Reshaping a nanobody against the molybdopterin synthase sulfur carrier subunit

The starting design is a nanobody set against the molybdopterin synthase sulfur carrier subunit from Halieaceae. Its CDR2 lies across the target's strands, and its CDR3 reaches toward the C-terminal tail.

Target sequence: MIKVLFFGQVRELLGCDEKRIPFDSASADLDGLQAVLCADGGDAWREVLQQENMIRAVNQEVASGNPPLTDGDEVAFFPPVTGG

Starting binder: QVQLVESGGGLVQPGGSLRLSCAASGFTFSYADMTWVRQAPGKGPEWIAVIFDTGTRIRTDSTKGRFTISRDNAKNTLYLQMTSLKPEDTALYYCAKGPESPDYDDPDYRGPGTQVTVSS

Predicted structure:
Amino acid sequence: MIKVLFFGQVRELLGCDEKRIPFDSASADLDGLQAVLCADGGDAWREVLQQENMIRAVNQEVASGNPPLTDGDEVAFFPPVTGG
Amino acid sequence: QVQLVESGGGLVQPGGSLRLSCAASGFTFSYADMTWVRQAPGKGPEWIAVIFDTGTRIRTDSTKGRFTISRDNAKNTLYLQMTSLKPEDTALYYCAKGPESPDYDDPDYRGPGTQVTVSS
Repeated sequence: MIKVLFFGQVRELLGCDEKRIPFDSASADLDGLQAVLCADGGDAWREVLQQENMIRAVNQEVASGNPPLTDGDEVAFFPPVTGG
Repeated sequence: QVQLVESGGGLVQPGGSLRLSCAASGFTFSYADMTWVRQAPGKGPEWIAVIFDTGTRIRTDSTKGRFTISRDNAKNTLYLQMTSLKPEDTALYYCAKGPESPDYDDPDYRGPGTQVTVSS
């Protein structure tokens, strides 16, 4: 299982703070995991998670690119820390 | 009104350690996500770590795992433990309320900062 956490405006818009996703070939990297979340959540989840500047983290570190995942990984999605 | 006051900065030799503190008041600290941001001379602000209301911590790759964010909700205090300091870490370090605040650079939602200077 991969533990997925949502924070900030992402958590509020999705109405979801945590989700668990089976680790398999579909979720074996970060892009794949994100696609599974969007497939499960439909258009509302795609609109939130596919924002251009979404921050993605794996095991408490900001991810760059599309890293592979392993069973038991923790993934987080949250909006950028930006000026307003 | 949000009030944040940083302390613990100073002059340190390369390889040294510092612990920064950020004393918070004027809001319910335990409900807030909190961020450490640094600004080197001639550069824009760079967030380096966030700790969420849940206690989950996320850091950027720029510090290569040398800095650890933490919080003590009983003391309304945010911390940054810095180790293996390098000259490129020289910057003004400030805490900010958010990421859900309007702007980590907004003076109403950040502290004035504490200077860290790493020099041999």

Numbering runs sequentially along each chain and follows no antibody scheme. Binder Trp47, Val50, Phe52 and Ile58 gather around target Phe78, while binder Asp53 forms a salt bridge with target Arg11. Every structure, gain, loss and tie described here is computed, not measured. Each mutant is built from and compared with the incumbent, the best design so far.

1. Binder Ile58 rests against target Ala57, Gln60 and Phe78, and binder Tyr104 against target Val81 and Thr82. What would you expect p.Ile58Glu + p.Tyr104Asn to do to binding strength, if anything? Prediction: probably weaken it greatly. No reliable placement emerges, so the new contacts are unknown. Burying a carboxylate beside an aromatic ring is plausibly costly, though neither change is tested alone.

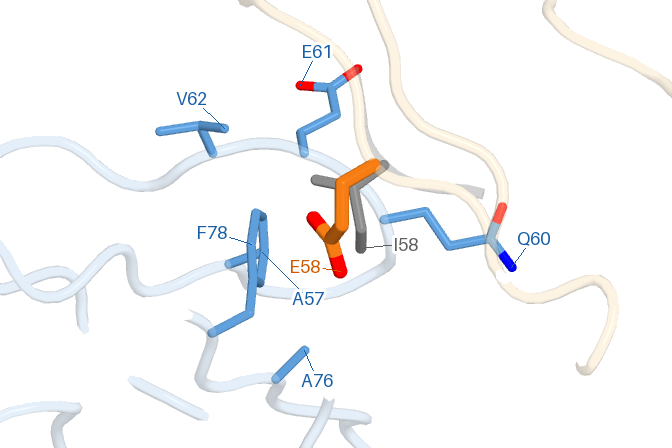
The change p.Ile58Glu, overlaid on the earlier pose, with the old side chain gray, the new one orange, and target residues including Ala57, Gln60 and Phe78 blue. Here and below, any dashes link polar atoms that lie close in one sampled model; the discussion ignores those that don't recur across predictions.

2. Binder Tyr31, in CDR1, has no lasting contact, and Asp103, in CDR3, only grazes target Gly83. True or false: p.Tyr31Lys + p.Asp103Lys would outperform the incumbent. Prediction: false, the two roughly tie. Neither lysine settles against the target, which probably explains why the added positive charge is tolerated.

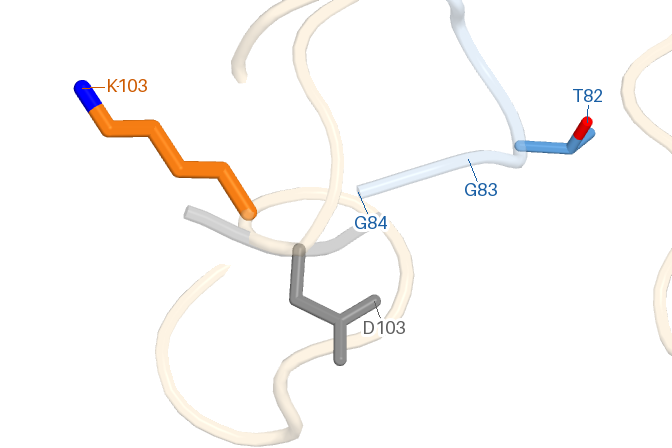
The change p.Asp103Lys with target Thr82, Gly83 and Gly84.

3. Binder Asp103 and Tyr104 both lie along the target's tail. Can you work out how p.Asp103Ala + p.Tyr104Ile affects recognition? Prediction: it looks essentially the same. Neither new residue holds a contact, and binder Trp47 leaves target Ile55. In this pose, the tyrosine's packing on the tail appears dispensable.

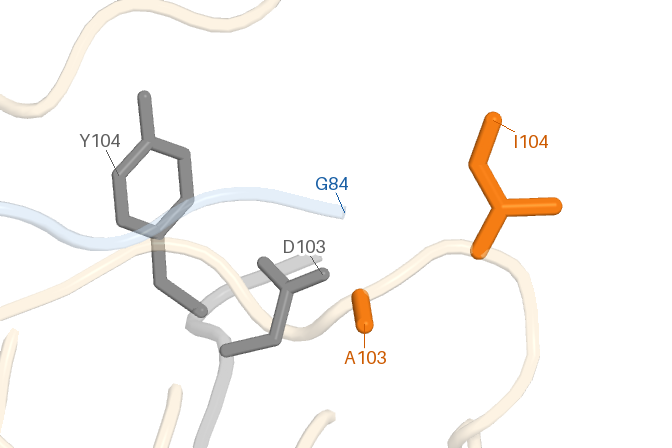
The changes p.Asp103Ala + p.Tyr104Ile near target Gly84, with the old binder overlaid on the new pose.

4. In CDR3, binder Pro99 leans on target Val81, while binder Asp103 brushes target Gly83. Does p.Pro99Ala + p.Asp103Lys affect binding? Prediction: it seems to, and binding weakens. Ala99 only skims target Pro79, Pro80 and Val81, and binder Lys103 stays free, although neighbouring loop residues gain hydrogen bonds. Since mutant 2 tolerates that lysine, losing proline's packing or rigidity is the likelier cause.

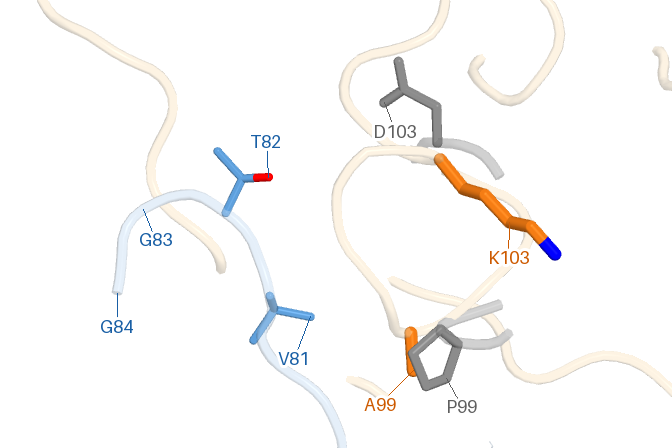
The changes p.Pro99Ala + p.Asp103Lys beside the target's tail, Val81 to Gly84.

5. Binder Asp103 has only its light touch on target Gly83, and binder Asp106, also in CDR3, has no stable partner. Is p.Asp103His + p.Asp106Tyr an improvement or a regression in binding? Prediction: an improvement, and both changes carry forward. Neither new residue holds the target, but the pose shifts: binder Tyr104 moves from target Val81 to Gln9, and binder Phe52 gains target Val81. The benefit may be indirect, through the loop's shape or reduced negative charge.

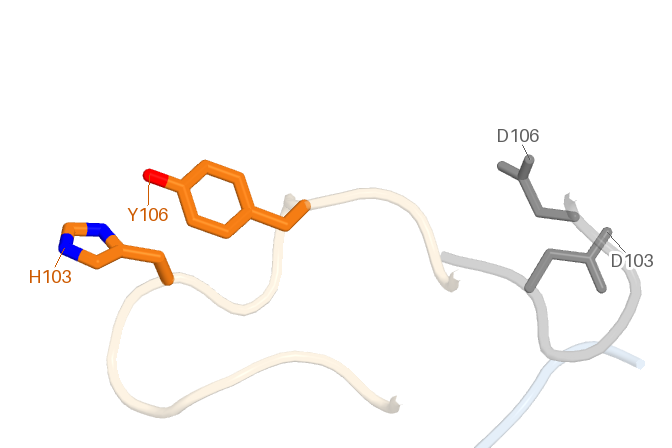
The changes p.Asp103His + p.Asp106Tyr, overlaid in the new pose, with no target residue close enough to draw.

6. Binder Pro99 now lacks a steady contact, while Tyr104 lies against target Gly8, Gln9 and Glu12. How would p.Pro99Ala + p.Tyr104Glu change engagement with the target? Prediction: it weakens engagement sharply. The pose shifts, and neither replacement keeps hold of the target. Glutamate gives up the ring's packing and may be repelled by target Glu12, while alanine may loosen the loop.

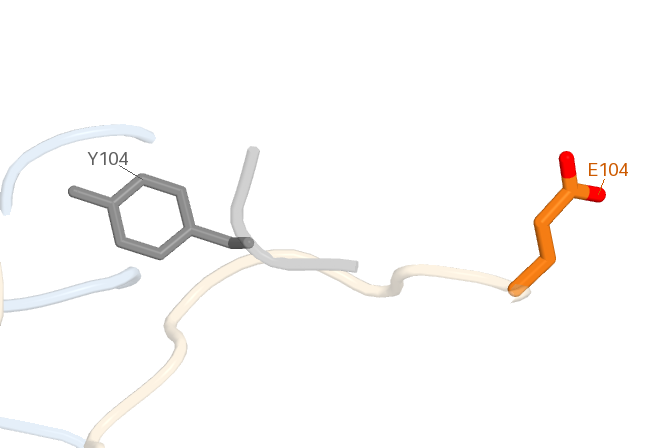
The change p.Tyr104Glu, overlaid in the new pose, with no target residue in drawing range.

7. In CDR3, binder Gly98 just reaches target Val81, and binder Pro102 has no regular contact. What would you expect p.Gly98Leu + p.Pro102Lys to do to binding strength? Prediction: probably strengthen it, making this the incumbent. In a shifted pose, Leu98 packs against target Val81. Binder Lys102 lies along target Gly8, Gln9 and Glu12, with a backbone hydrogen bond to Gln9, despite the like charge of target Arg11 nearby. Binder Trp47 gains a hydrogen bond to the tail's backbone. Better hydrophobic cover for the valine plausibly helps, but either change could contribute.

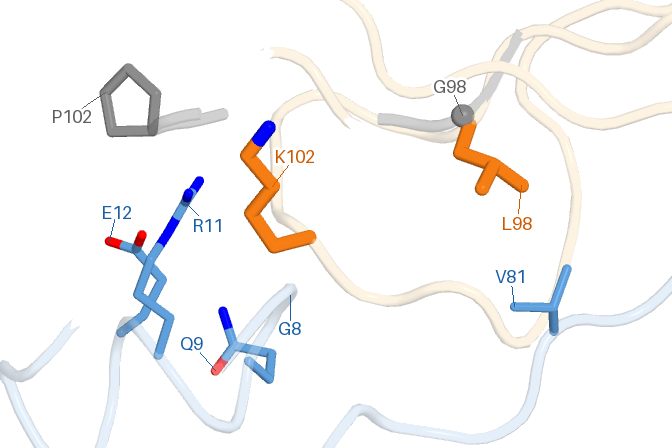
The changes p.Gly98Leu + p.Pro102Lys, overlaid in the new pose, with target Gly8, Gln9, Arg11, Glu12 and Val81.

8. Binder Thr56, in CDR2, touches target Phe7, and binder Lys102 holds the patch around target Gln9. True or false: p.Thr56Leu + p.Lys102Val would outperform the incumbent. Prediction: false, it underperforms. Leu56 reaches target Phe7 and Gln60, but binder Val102 only grazes target Gln9, and binder Ser101 and Tyr104 lose hydrogen bonds to that patch. Either a loosened CDR3 or extra bulk at position 56 could be responsible.

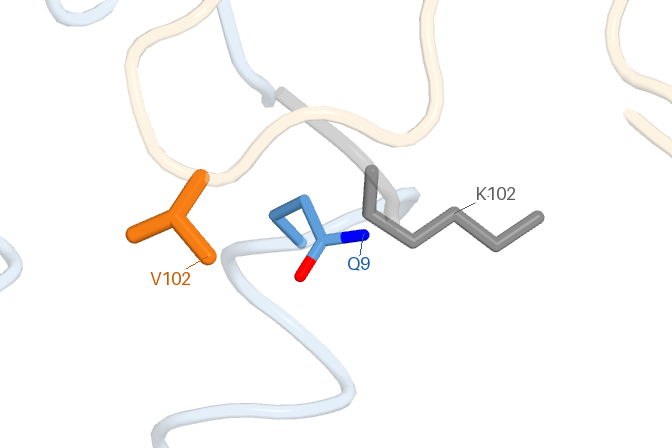
The change p.Lys102Val, overlaid in the new pose, beside target Gln9.

9. Binder Asp53, in CDR2, pairs with target Arg11, while binder Tyr106 brushes target Thr82. Can you explain the effect of p.Asp53Pro + p.Tyr106Phe on recognition? Prediction: recognition suffers badly. Phe106 keeps the same light touch, but Pro53 loses the salt bridge, and binder Ser101 and Lys102 lose hydrogen bonds to target Gln9. The proline is the stronger suspect, since it removes a complementary charge and constrains the backbone.

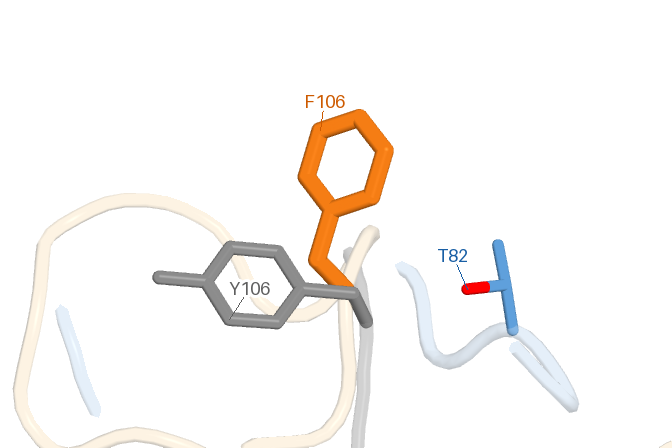
The change p.Tyr106Phe beside target Thr82.

10. Binder Ile58 sits among target Ala57, Gln60, Glu61 and Phe78. Binder Tyr104 now touches target Gly8, Pro79 and Val81, with hydrogen bonds to the Gly8 and Thr82 backbones. Does p.Ile58Val + p.Tyr104Trp affect binding? Prediction: it doesn't appear to. Val58 keeps the same partners and adds target Val62, while binder Trp104 rests on target Pro79 and Pro80. Some framework contacts with the tail disappear, so these conservative swaps may trade gains for losses.

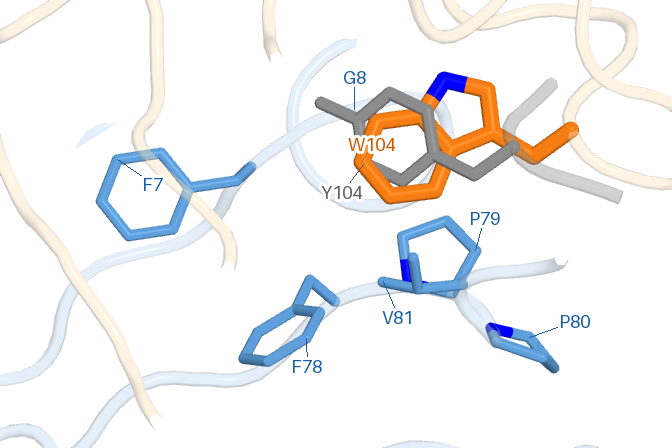
The change p.Tyr104Trp with target Phe7, Gly8 and Phe78 to Val81.

11. Binder Thr35, in CDR1, meets target Val81, and binder Phe52, in CDR2, nestles against target Phe7 and Phe78. Is p.Thr35Leu + p.Phe52Ser an improvement or a regression in binding? Prediction: a large regression. The pose shifts, with Leu35 still on target Val81 but binder Ser52 reaching only target Phe7. Breaking up the aromatic cluster probably costs more than a new salt bridge from binder Asp33 to target Arg11 repays.

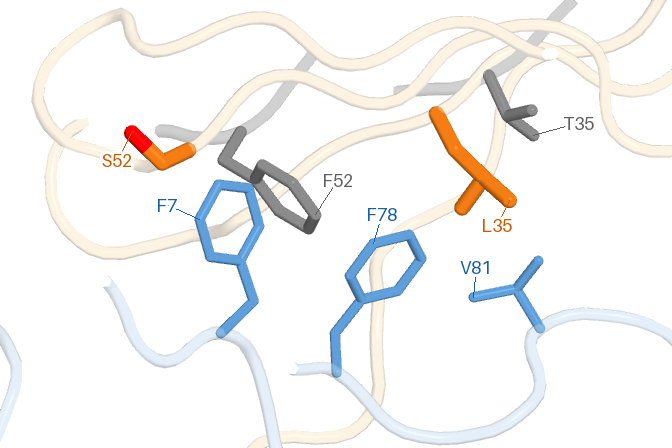
The changes p.Thr35Leu + p.Phe52Ser with target Phe7, Phe78 and Val81.

12. In CDR2, binder Thr54 skims target Phe7 and Arg11. Binder Arg59 makes backbone hydrogen bonds with target Gln60 and Val62 and a salt bridge with target Glu61. How would p.Thr54Val + p.Arg59His change engagement? Prediction: it weakens engagement. His59 keeps the backbone bonds without the salt bridge, and Val54 grazes only target Phe7. The lost charge pair may matter, although mutant 5 improves while losing it, so the missing threonine hydroxyl could also count.

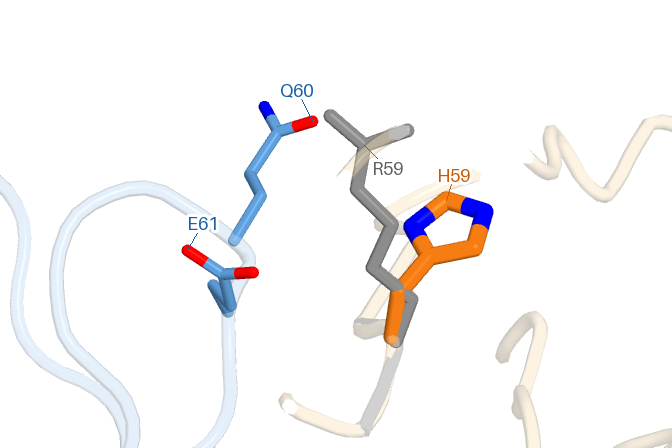
The change p.Arg59His beside target Gln60 and Glu61.

13. Binder Leu98 covers target Val81, and binder Asp105 lightly touches target Pro80 and Thr82. What would you expect p.Leu98Ser + p.Asp105Ser to do to binding strength? Prediction: probably weaken it. Neither serine keeps a contact, the pose shifts, and several framework contacts with the tail vanish. A small polar residue is probably a poor substitute for leucine against the valine.

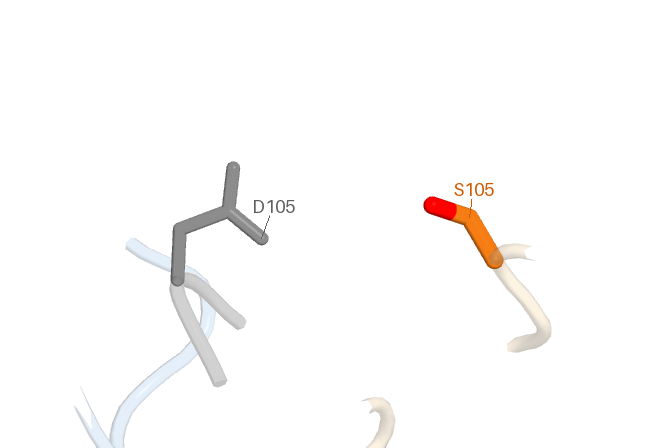
The change p.Asp105Ser, overlaid in the new pose, with no target residue near enough to show.

14. Binder Lys102 lies along target Gly8, Gln9 and Glu12, close to Arg11, while binder Tyr106 grazes target Thr82. True or false: p.Lys102Pro + p.Tyr106Leu would outperform the incumbent. Prediction: true, and both changes are kept. Neither new residue holds the target, yet the pose shifts so that binder Tyr104 gains target Gln9 and Glu12, and binder Val50 gains target Phe78. Restoring proline may stiffen the loop and relieve charge repulsion, though the leucine's share is unresolved.

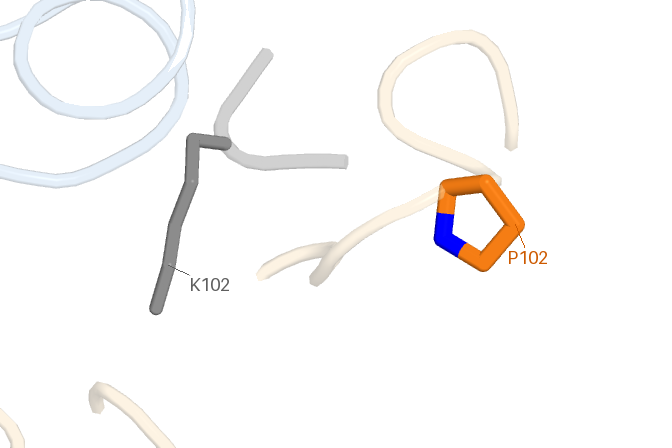
The change p.Lys102Pro, overlaid in the new pose, with no target residue close enough to draw.

15. In CDR2, binder Thr56 rests on target Phe7, and binder Arg57 brushes target Gln60. Can you work out how p.Thr56Lys + p.Arg57Leu affects recognition? Prediction: it suffers severely. Leu57 packs against target Gln60. Binder Lys56 touches target Leu5 and Phe7 and pairs with Glu74, but also approaches target Lys3, while CDR3 loses contacts elsewhere. Repulsion or crowding may outweigh the new salt bridge, and crowding would also fit mutant 8.

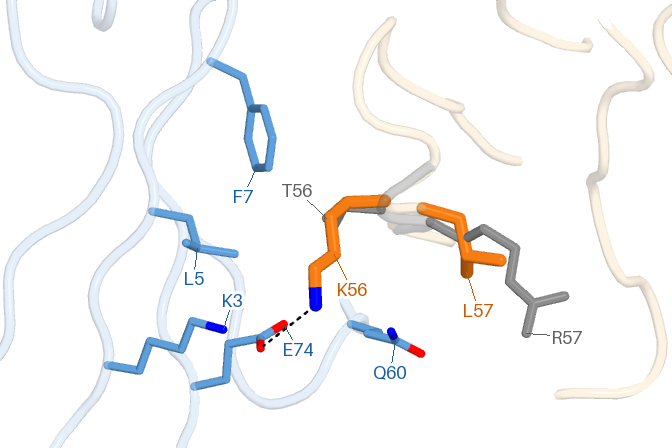
The changes p.Thr56Lys + p.Arg57Leu with target Lys3, Leu5, Phe7, Gln60 and Glu74.

16. Binder Asp33, in CDR1, just reaches target Gly8, and binder Tyr104 covers target Gly8, Gln9 and Glu12. Does p.Asp33Ile + p.Tyr104Ser affect binding? Prediction: it seems to, and binding weakens greatly. Ile33 remains marginal, Ser104 has no lasting contact, and hydrogen bonds to the tail are lost. As in mutant 6, the ring probably matters once it occupies this patch.

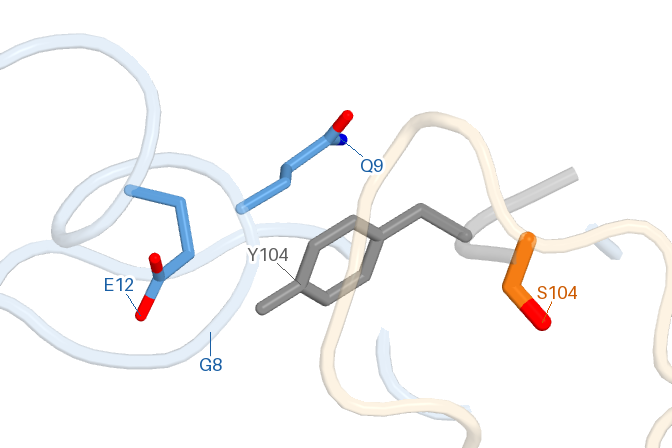
The change p.Tyr104Ser with target Gly8, Gln9 and Glu12.

17. Binder Leu98 presses on target Val81, while binder Asp108, in CDR3, hydrogen-bonds to target Thr82 and the backbone of Gly83 and Gly84. Is p.Leu98Val + p.Asp108Tyr an improvement or a regression in binding? Prediction: a regression. Val98 still meets target Val81, and binder Tyr108 lies on target Thr82 and Gly83 without those hydrogen bonds. A compact carboxylate probably suits this exposed backbone better than a ring, though the shorter valine may contribute.

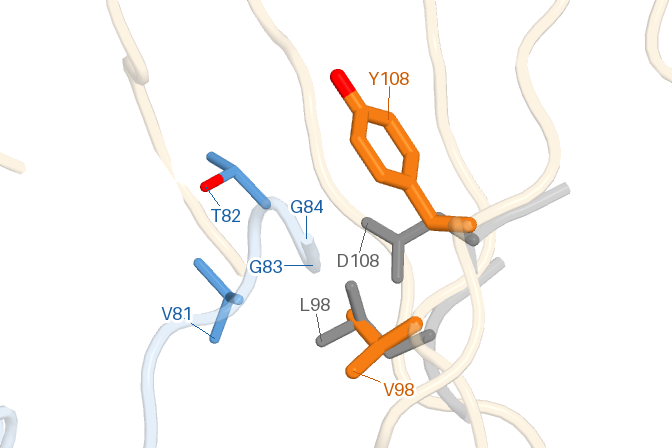
The changes p.Leu98Val + p.Asp108Tyr along target Val81 to Gly84.

The best design overall is mutant 14, predicted to bind far better than the start, with a confidently modelled interface. It carries p.Gly98Leu + p.Asp103His + p.Asp106Leu, with position 102 back at its original proline.

Final binder: QVQLVESGGGLVQPGGSLRLSCAASGFTFSYADMTWVRQAPGKGPEWIAVIFDTGTRIRTDSTKGRFTISRDNAKNTLYLQMTSLKPEDTALYYCAKLPESPHYDLPDYRGPGTQVTVSS

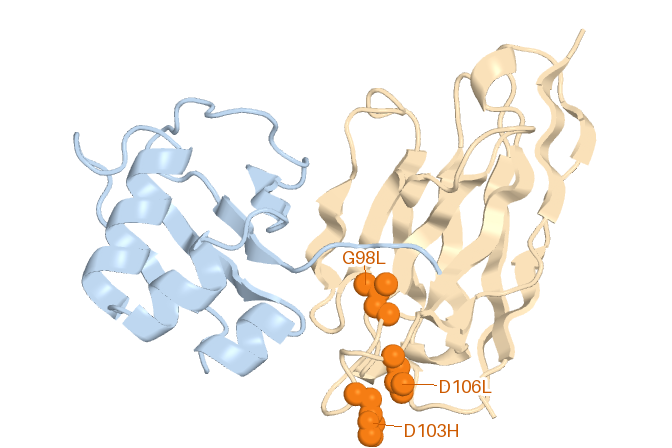
The final complex, with the target pale blue, the binder pale orange, and side chains that differ from the start as orange spheres.

The predictions favor a binder that covers target Phe7 and Phe78 with a hydrophobic cluster: aromatic Trp47 and Phe52, Val50, and isoleucine or valine at 58. Around it, they favor binder Asp53 facing target Arg11, a compact threonine at 56, and binder Arg59 pairing its backbone with target Gln60 and Val62.

In CDR3, they favor leucine at 98 against target Val81, tyrosine at 104 over target Gly8, Gln9 and Glu12, and aspartate at 108 bonding to the tail. Binder Pro102, His103 and Leu106 make no steady contact and may help by shaping the loop. Because changes come in pairs, these individual preferences remain inferences. The predictions argue against a charge at 58, a small polar residue at 52 or 98, removing the ring at 104 once it is seated, bulk at 56, and giving up the acids at 53 and 108.